User: A tryptophan sits in a loop beside the helices of my target, a phage protein from Bacilli. I want to compare variants of a 94-residue minibinder against it.

Target sequence: MIEDVEKLAMLYDRVMENLQEFSMPAEEQIKKLKGFPVADEVASDFSDITLNYAKELFENAWITLEQYQQFLNIDEKLDDMSKDKELWCEEALRNASEWEKCREAGAELLTSLGY

Starting binder: MKEELELLKALLKHLERAAKHGGNPDGLDNIINYVMKRAVNEELLEELKKLYKEYKENPENTEEYVKKIYKVMAEIIKEYIEKFEKEIEEEEKQ

Backbone model:
């Protein structure tokens, strides 16, 4: 039941929604998450939720290995970024090339998923 | 009902992707019964059954069969979505 086609279709739809939010301009991310530590929330939503959905989709062959690797590459970037305290504020989310590259990678992944 | 339509559209995107690039055969087994229950075109349903039987009889020659199966499944779901969209439009008090 839980592993049936409807669950996987829902996960696929949720991954696309989450990637849209991950890839949107920083000002929109800040507006959407007003009142929270926006950079931390964007990263944790990816690493704790979106990546797990992608893993389940990959395990059930709903996304390719290449696509799953792209999710893993983004997570690795976020993990590397966690080593630099200066990246975890709104100014960095707006202006750091590291965050720009994350949003660009997310947008590329959306295109690959058929968005 | 509009939520189900969006899930079916997400499924269709997945099937079309798998038809082009192939996929893990285990993903096929997870999906095929769901698709067969929604087939509105008997010719497509019979083609899917034939391809699946041939795949099961020779699973080691898999990539082309898996792509063909996903392609037929995408056609079936596309027709089901079209039927579902028409039913939604007619539900407007007919």

Reply: All the structures and effects here come from prediction, with no binding measured. The starting binder, which cannot be placed on the target with confidence, is the first baseline, meaning the best design so far.

User: Where does E to R at position 4 of the binder stand relative to the baseline?

Reply: Far ahead in predicted binding. The binder now takes a defined position, with R4 in its first helix forming a salt bridge to target E6. The original glutamate probably repels that acidic residue, whereas arginine attracts it. R4 is carried forward.

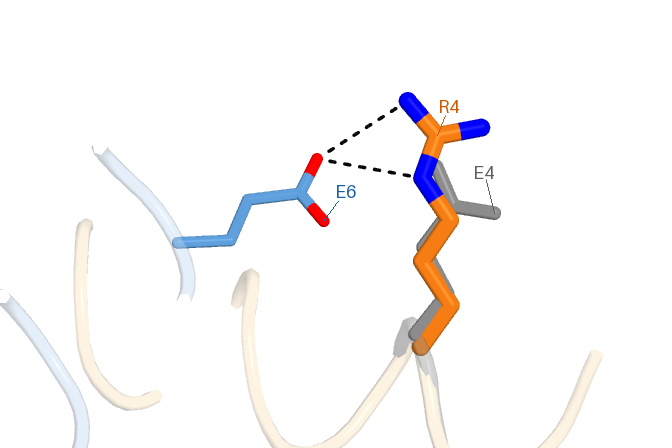
E to R at position 4 near target E6, with the old binder laid onto the new pose; the old side chain is gray, the new one orange and target residues blue. Dashes in these pictures mark polar contacts in a single prediction; the text follows the consensus of the predictions, so the two can differ.

User: Is R to N at position 17, with H to S at position 21, worth pursuing?

Reply: Not for binding, which is predicted to stay about the same. In the first helix, R17 rests against target Y12 and G114; N17 keeps the G114 contact and hydrogen bonds to Y12. H21 also meets G114, while the smaller serine only grazes that region. New contacts, from binder A10 to target D13 and binder G27 to target A61, may compensate. Neither mutation is kept.

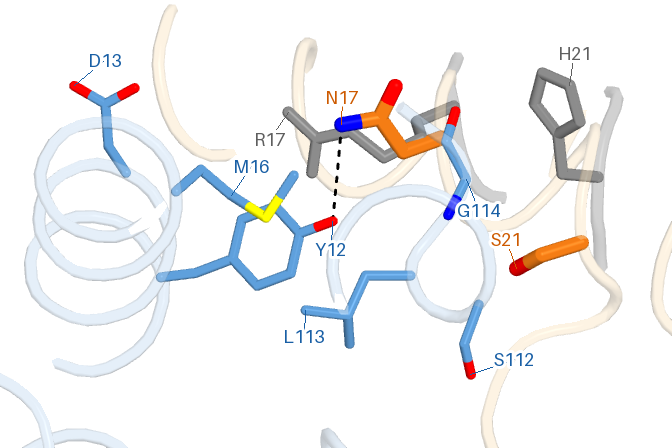
R to N at position 17 and H to S at position 21, with target Y12, S112 and G114.

User: Which way does binding move with L to P at position 8 and N to H at position 30?

Reply: Sharply downward in the prediction, with no reliable placement left. In the baseline, L8 only brushes target E6, and N30, in the second helix, brushes target V5. Proline may disrupt the first helix, but this pair doesn't separate the two effects.

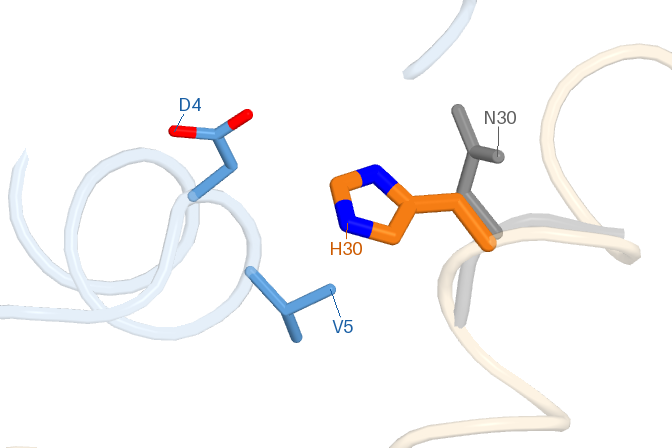
N to H at position 30, with target D4 and V5.

User: Does binding get worse or better with R to N at position 4 and L to Y at position 7?

Reply: Worse, the model predicts. N4 loses the salt bridge to target E6 and finds no lasting partner, while Y7 lies against target E6 and M10 as leucine does. Binder E6 gains contact with target M10, and binder N30 hydrogen bonds to the backbone of target N60. The lost charge pair is the likeliest cost, though tyrosine may contribute.

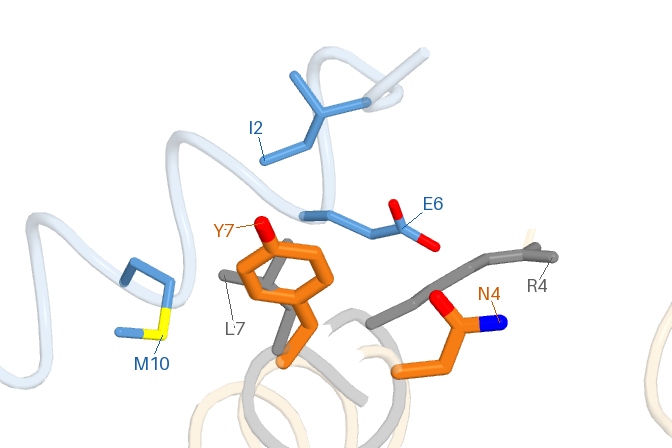
R to N at position 4 and L to Y at position 7, with target I2, E6 and M10.

User: How does N to I at position 30, with Y to R at position 34, compare with the baseline?

Reply: Its predicted binding falls far behind, and its placement becomes uncertain. Y34, in the second helix, covers target V5 and E6 and hydrogen bonds to E6, whereas N30 hardly participates. Losing the ring and its hydroxyl plausibly matters more, but neither mutation is isolated.

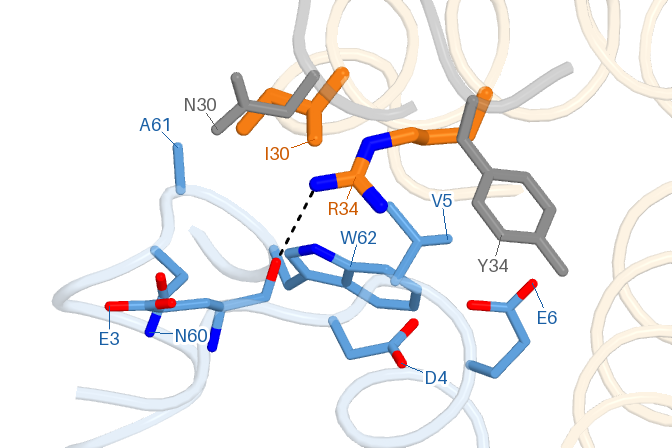
N to I at position 30 and Y to R at position 34, with target V5, E6 and W62.

User: Is K to E at position 13 worth pursuing?

Reply: No, it is predicted to bind worse. K13, in the first helix, forms a salt bridge with target D13. Glutamate puts a negative charge beside that aspartate, presumably turning attraction into repulsion.

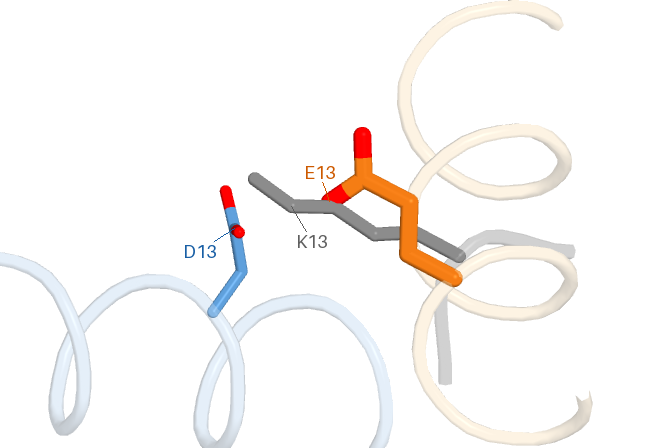
K to E at position 13, with target D13.

User: What is the direction of any change with N to I at position 24?

Reply: Steeply downward for modelled binding, with no dependable pose. From a binder loop, N24 hydrogen bonds to the backbone of target A61 and I63 and leans on T64. An isoleucine side chain cannot make those bonds, which probably anchor the two loops together.

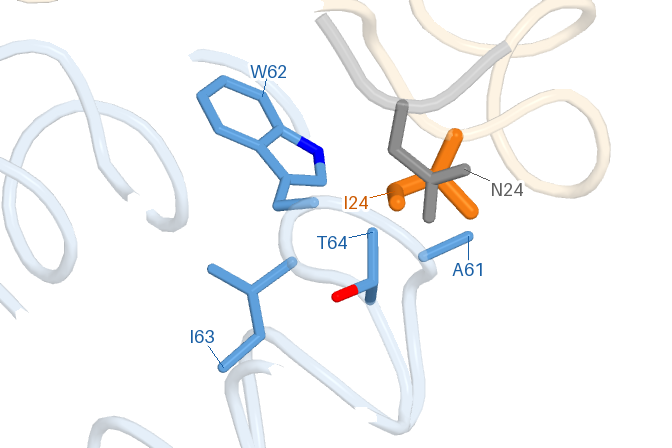
N to I at position 24, with target A61, I63 and T64.

User: Is binding worse or better with G to M at position 27?

Reply: Much worse, according to the prediction, which no longer places the binder reliably. G27, in the second helix, just reaches target A61. Glycine has no side chain, so it may allow a close approach that methionine obstructs.

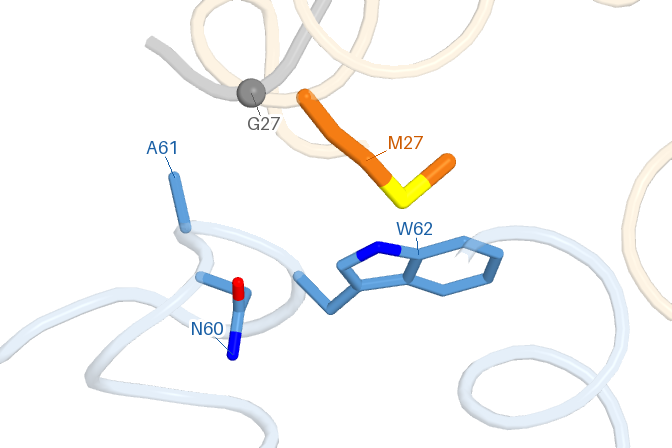
G to M at position 27, with target N60, A61 and W62.

User: Where does L to F at position 11 stand?

Reply: Far behind the baseline in computed binding, without a convincing pose. L11, in the first helix, nestles against target V5 and A9. Phenylalanine is also hydrophobic, so the likely problem is fitting its larger, rigid ring.

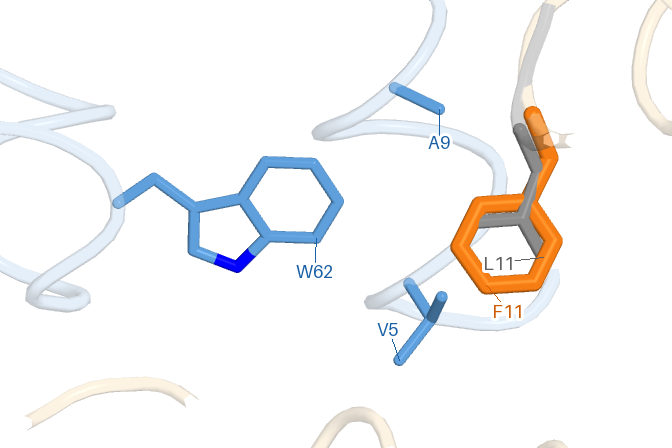
L to F at position 11, with target V5, A9 and W62.

User: Is H to D at position 14 worth taking further?

Reply: No, predicted binding is much worse, and the complex becomes uncertain. H14, in the first helix, sits against target Y12 and the loop tryptophan, W62. Aspartate replaces its ring with a short, charged group that probably suits these aromatic neighbours poorly.

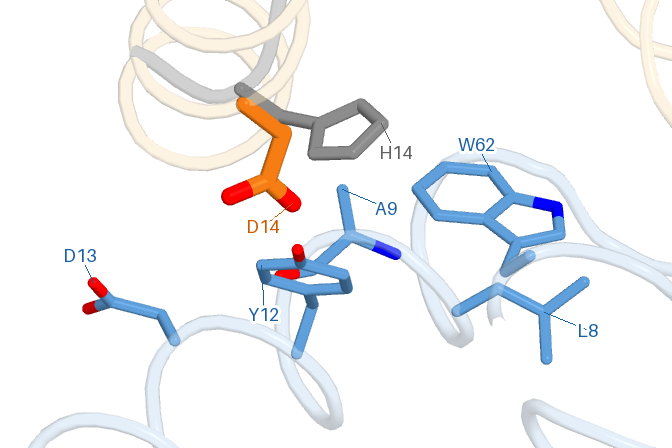
H to D at position 14, laid onto the earlier design's pose, with target Y12, D13 and W62.

User: Which way does binding go with L to G at position 7?

Reply: Upward: it is predicted to improve. L7 presses against target E6 and M10, while glycine only skims them and A9. Elsewhere, binder E3 gains contact with target I2, and binder R4 with target M1. Removing bulk may let the first helix settle better, even though glycine usually destabilizes helices. G7 joins R4 in the baseline.

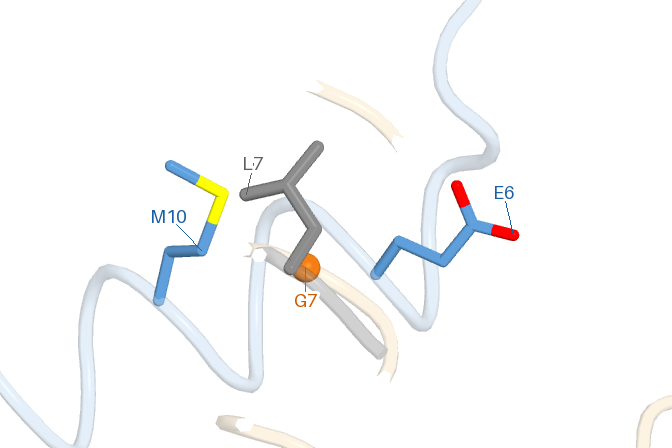
L to G at position 7, with target E6 and M10.

User: Does G to E at position 27, with Y to E at position 34, make binding worse or better?

Reply: Much worse in the model, which finds no trustworthy pose. G27 lies next to target A61, and Y34 now contacts target E3, V5 and E6, still hydrogen bonding to E6. Crowding at position 27, or an acid replacing the ring beside two target acids, could each explain it.

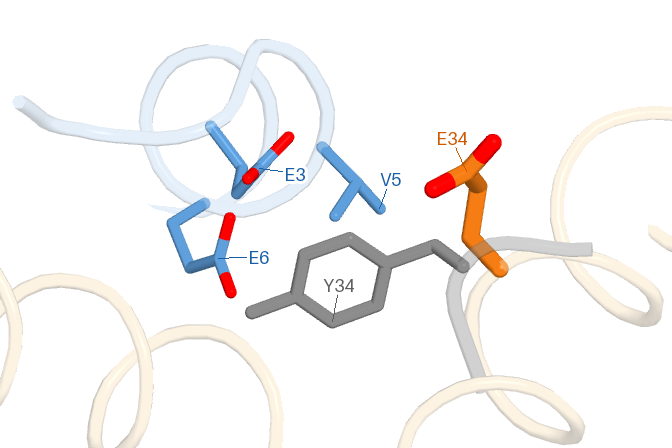
Y to E at position 34, with target E3, V5 and E6.

User: Where does N to V at position 24 rank against the baseline?

Reply: Far behind for predicted binding, with its placement unresolved. Like isoleucine, valine lacks the amide that hydrogen bonds to the backbone of target A61 and I63. Both results suggest that nonpolar contact cannot replace those bonds.

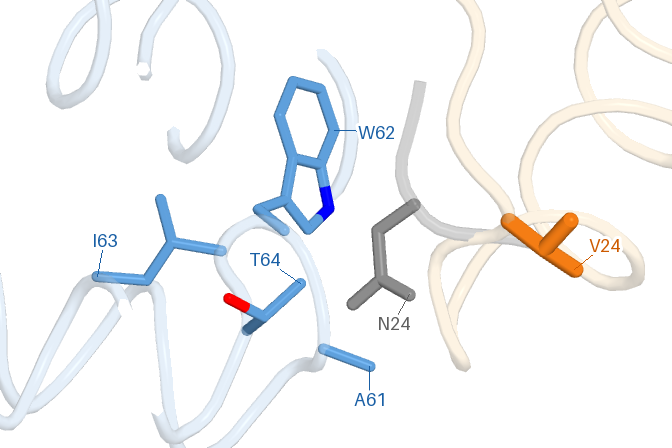
N to V at position 24, laid onto the earlier design's pose, with target A61, I63 and T64.

User: Is L to F at position 8, with L to A at position 15, worth pursuing?

Reply: Yes, it is predicted to bind much better. F8 rests against target E6, which leucine only brushes, while neither residue at position 15 keeps contact with the target. Binder R17, H21 and N24 gain packing against target M16, S112 and I63, respectively, although R4 leaves target M1 and R17 loses a salt bridge to target D13. The first helix may be seated differently, but neither mutation can be credited alone. Both enter the baseline.

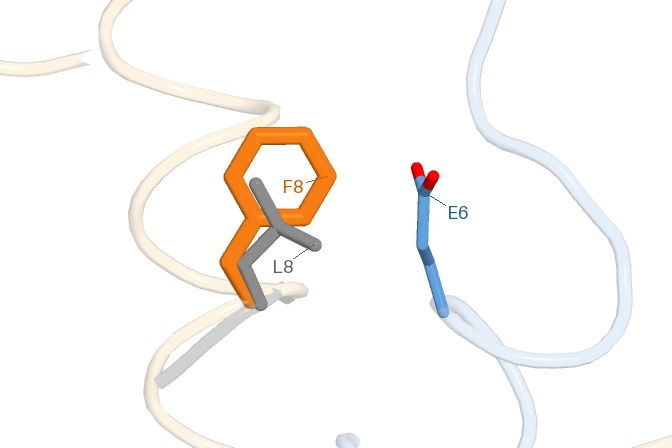
L to F at position 8, with target E6.

User: In which direction do E to R at position 6 and G to L at position 7 move binding?

Reply: Strongly downward in the prediction, leaving no secure placement. Binder E6 only grazes target M10, and G7 lightly meets target E6, A9 and M10. Restored bulk at position 7 may hurt, but earlier designs hold a pose with leucine there, so these contacts don't explain the size of the drop.

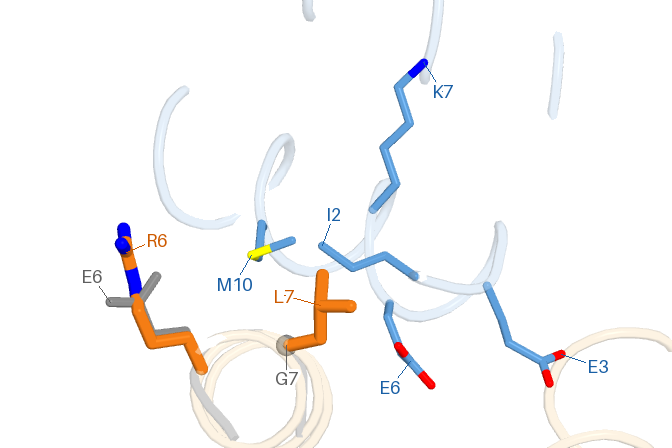
E to R at position 6 and G to L at position 7, laid onto the earlier design's pose, with target E6, K7 and M10.

User: Does binding get worse or better with L to A at position 11?

Reply: Worse is the expectation. Alanine gives up leucine's contact with target V5 and scarcely reaches A9. Binder R17 also leaves target M16 and takes over the salt bridge to target D13 from binder K13. Together with the phenylalanine result, this suggests a space sized for leucine.

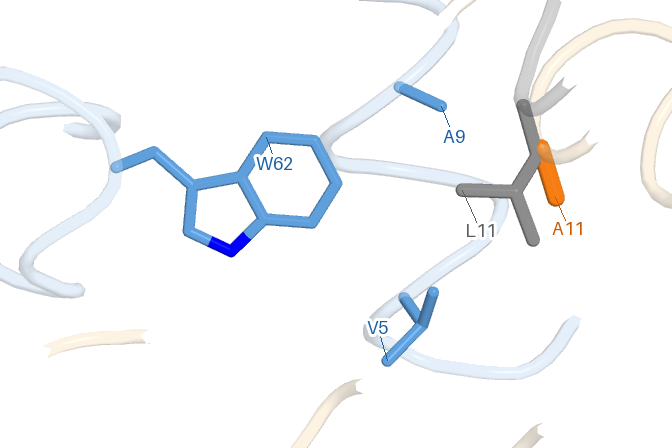
L to A at position 11, with target V5, A9 and W62.

User: Where does H to Y at position 21 stand?

Reply: About level with the baseline in predicted binding. H21 contacts target S112 and G114 and hydrogen bonds to the S112 backbone. Tyrosine gives up that bond and lies against target G114 and Y115, apparently an even trade. H21 stays.

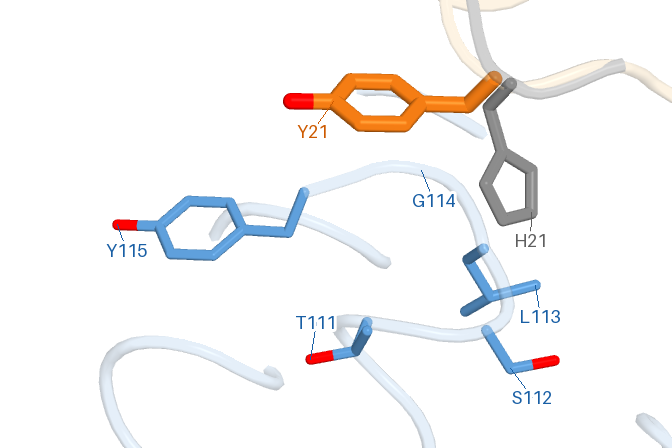
H to Y at position 21, with target S112, G114 and Y115.

User: Which design is best overall, and what does this target want?

Reply: The best carries E to R at position 4, L to G at position 7, L to F at position 8 and L to A at position 15. It has a confidently modelled interface and is predicted to bind far better than the start.

Its sequence: MKERLEGFKALLKHAERAAKHGGNPDGLDNIINYVMKRAVNEELLEELKKLYKEYKENPENTEEYVKKIYKVMAEIIKEYIEKFEKEIEEEEKQ

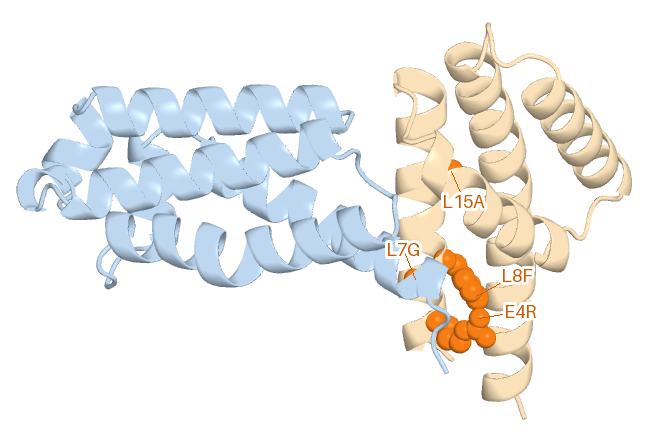
The whole final complex, with the target pale blue, the binder pale orange and side chains that differ from the start as orange spheres.

The predictions favor positive charges facing the target's acids: binder R4 with target E6, and binder K13 with target D13. Binder R38 also pairs with target E3, though no mutation tests it. For packing, they favor a medium hydrophobic side chain, L11, against target V5 and A9, the H14 ring against target Y12 and W62, and Y34 covering target V5 while hydrogen bonding to E6. Binder N24 supplies an amide for the target loop's backbone.

Glycine is favored at binder positions 7 and 27, and F8 and A15 are favored as a pair, while positions 17 and 21 tolerate some change. The predictions argue against acids at binder positions 4, 13 and 14, bulk at 7 or 27, nonpolar replacements at 24, and a much larger or smaller side chain at 11. Less certainly, because those mutations come in pairs, they also disfavor proline in the first helix and a charged residue in place of Y34.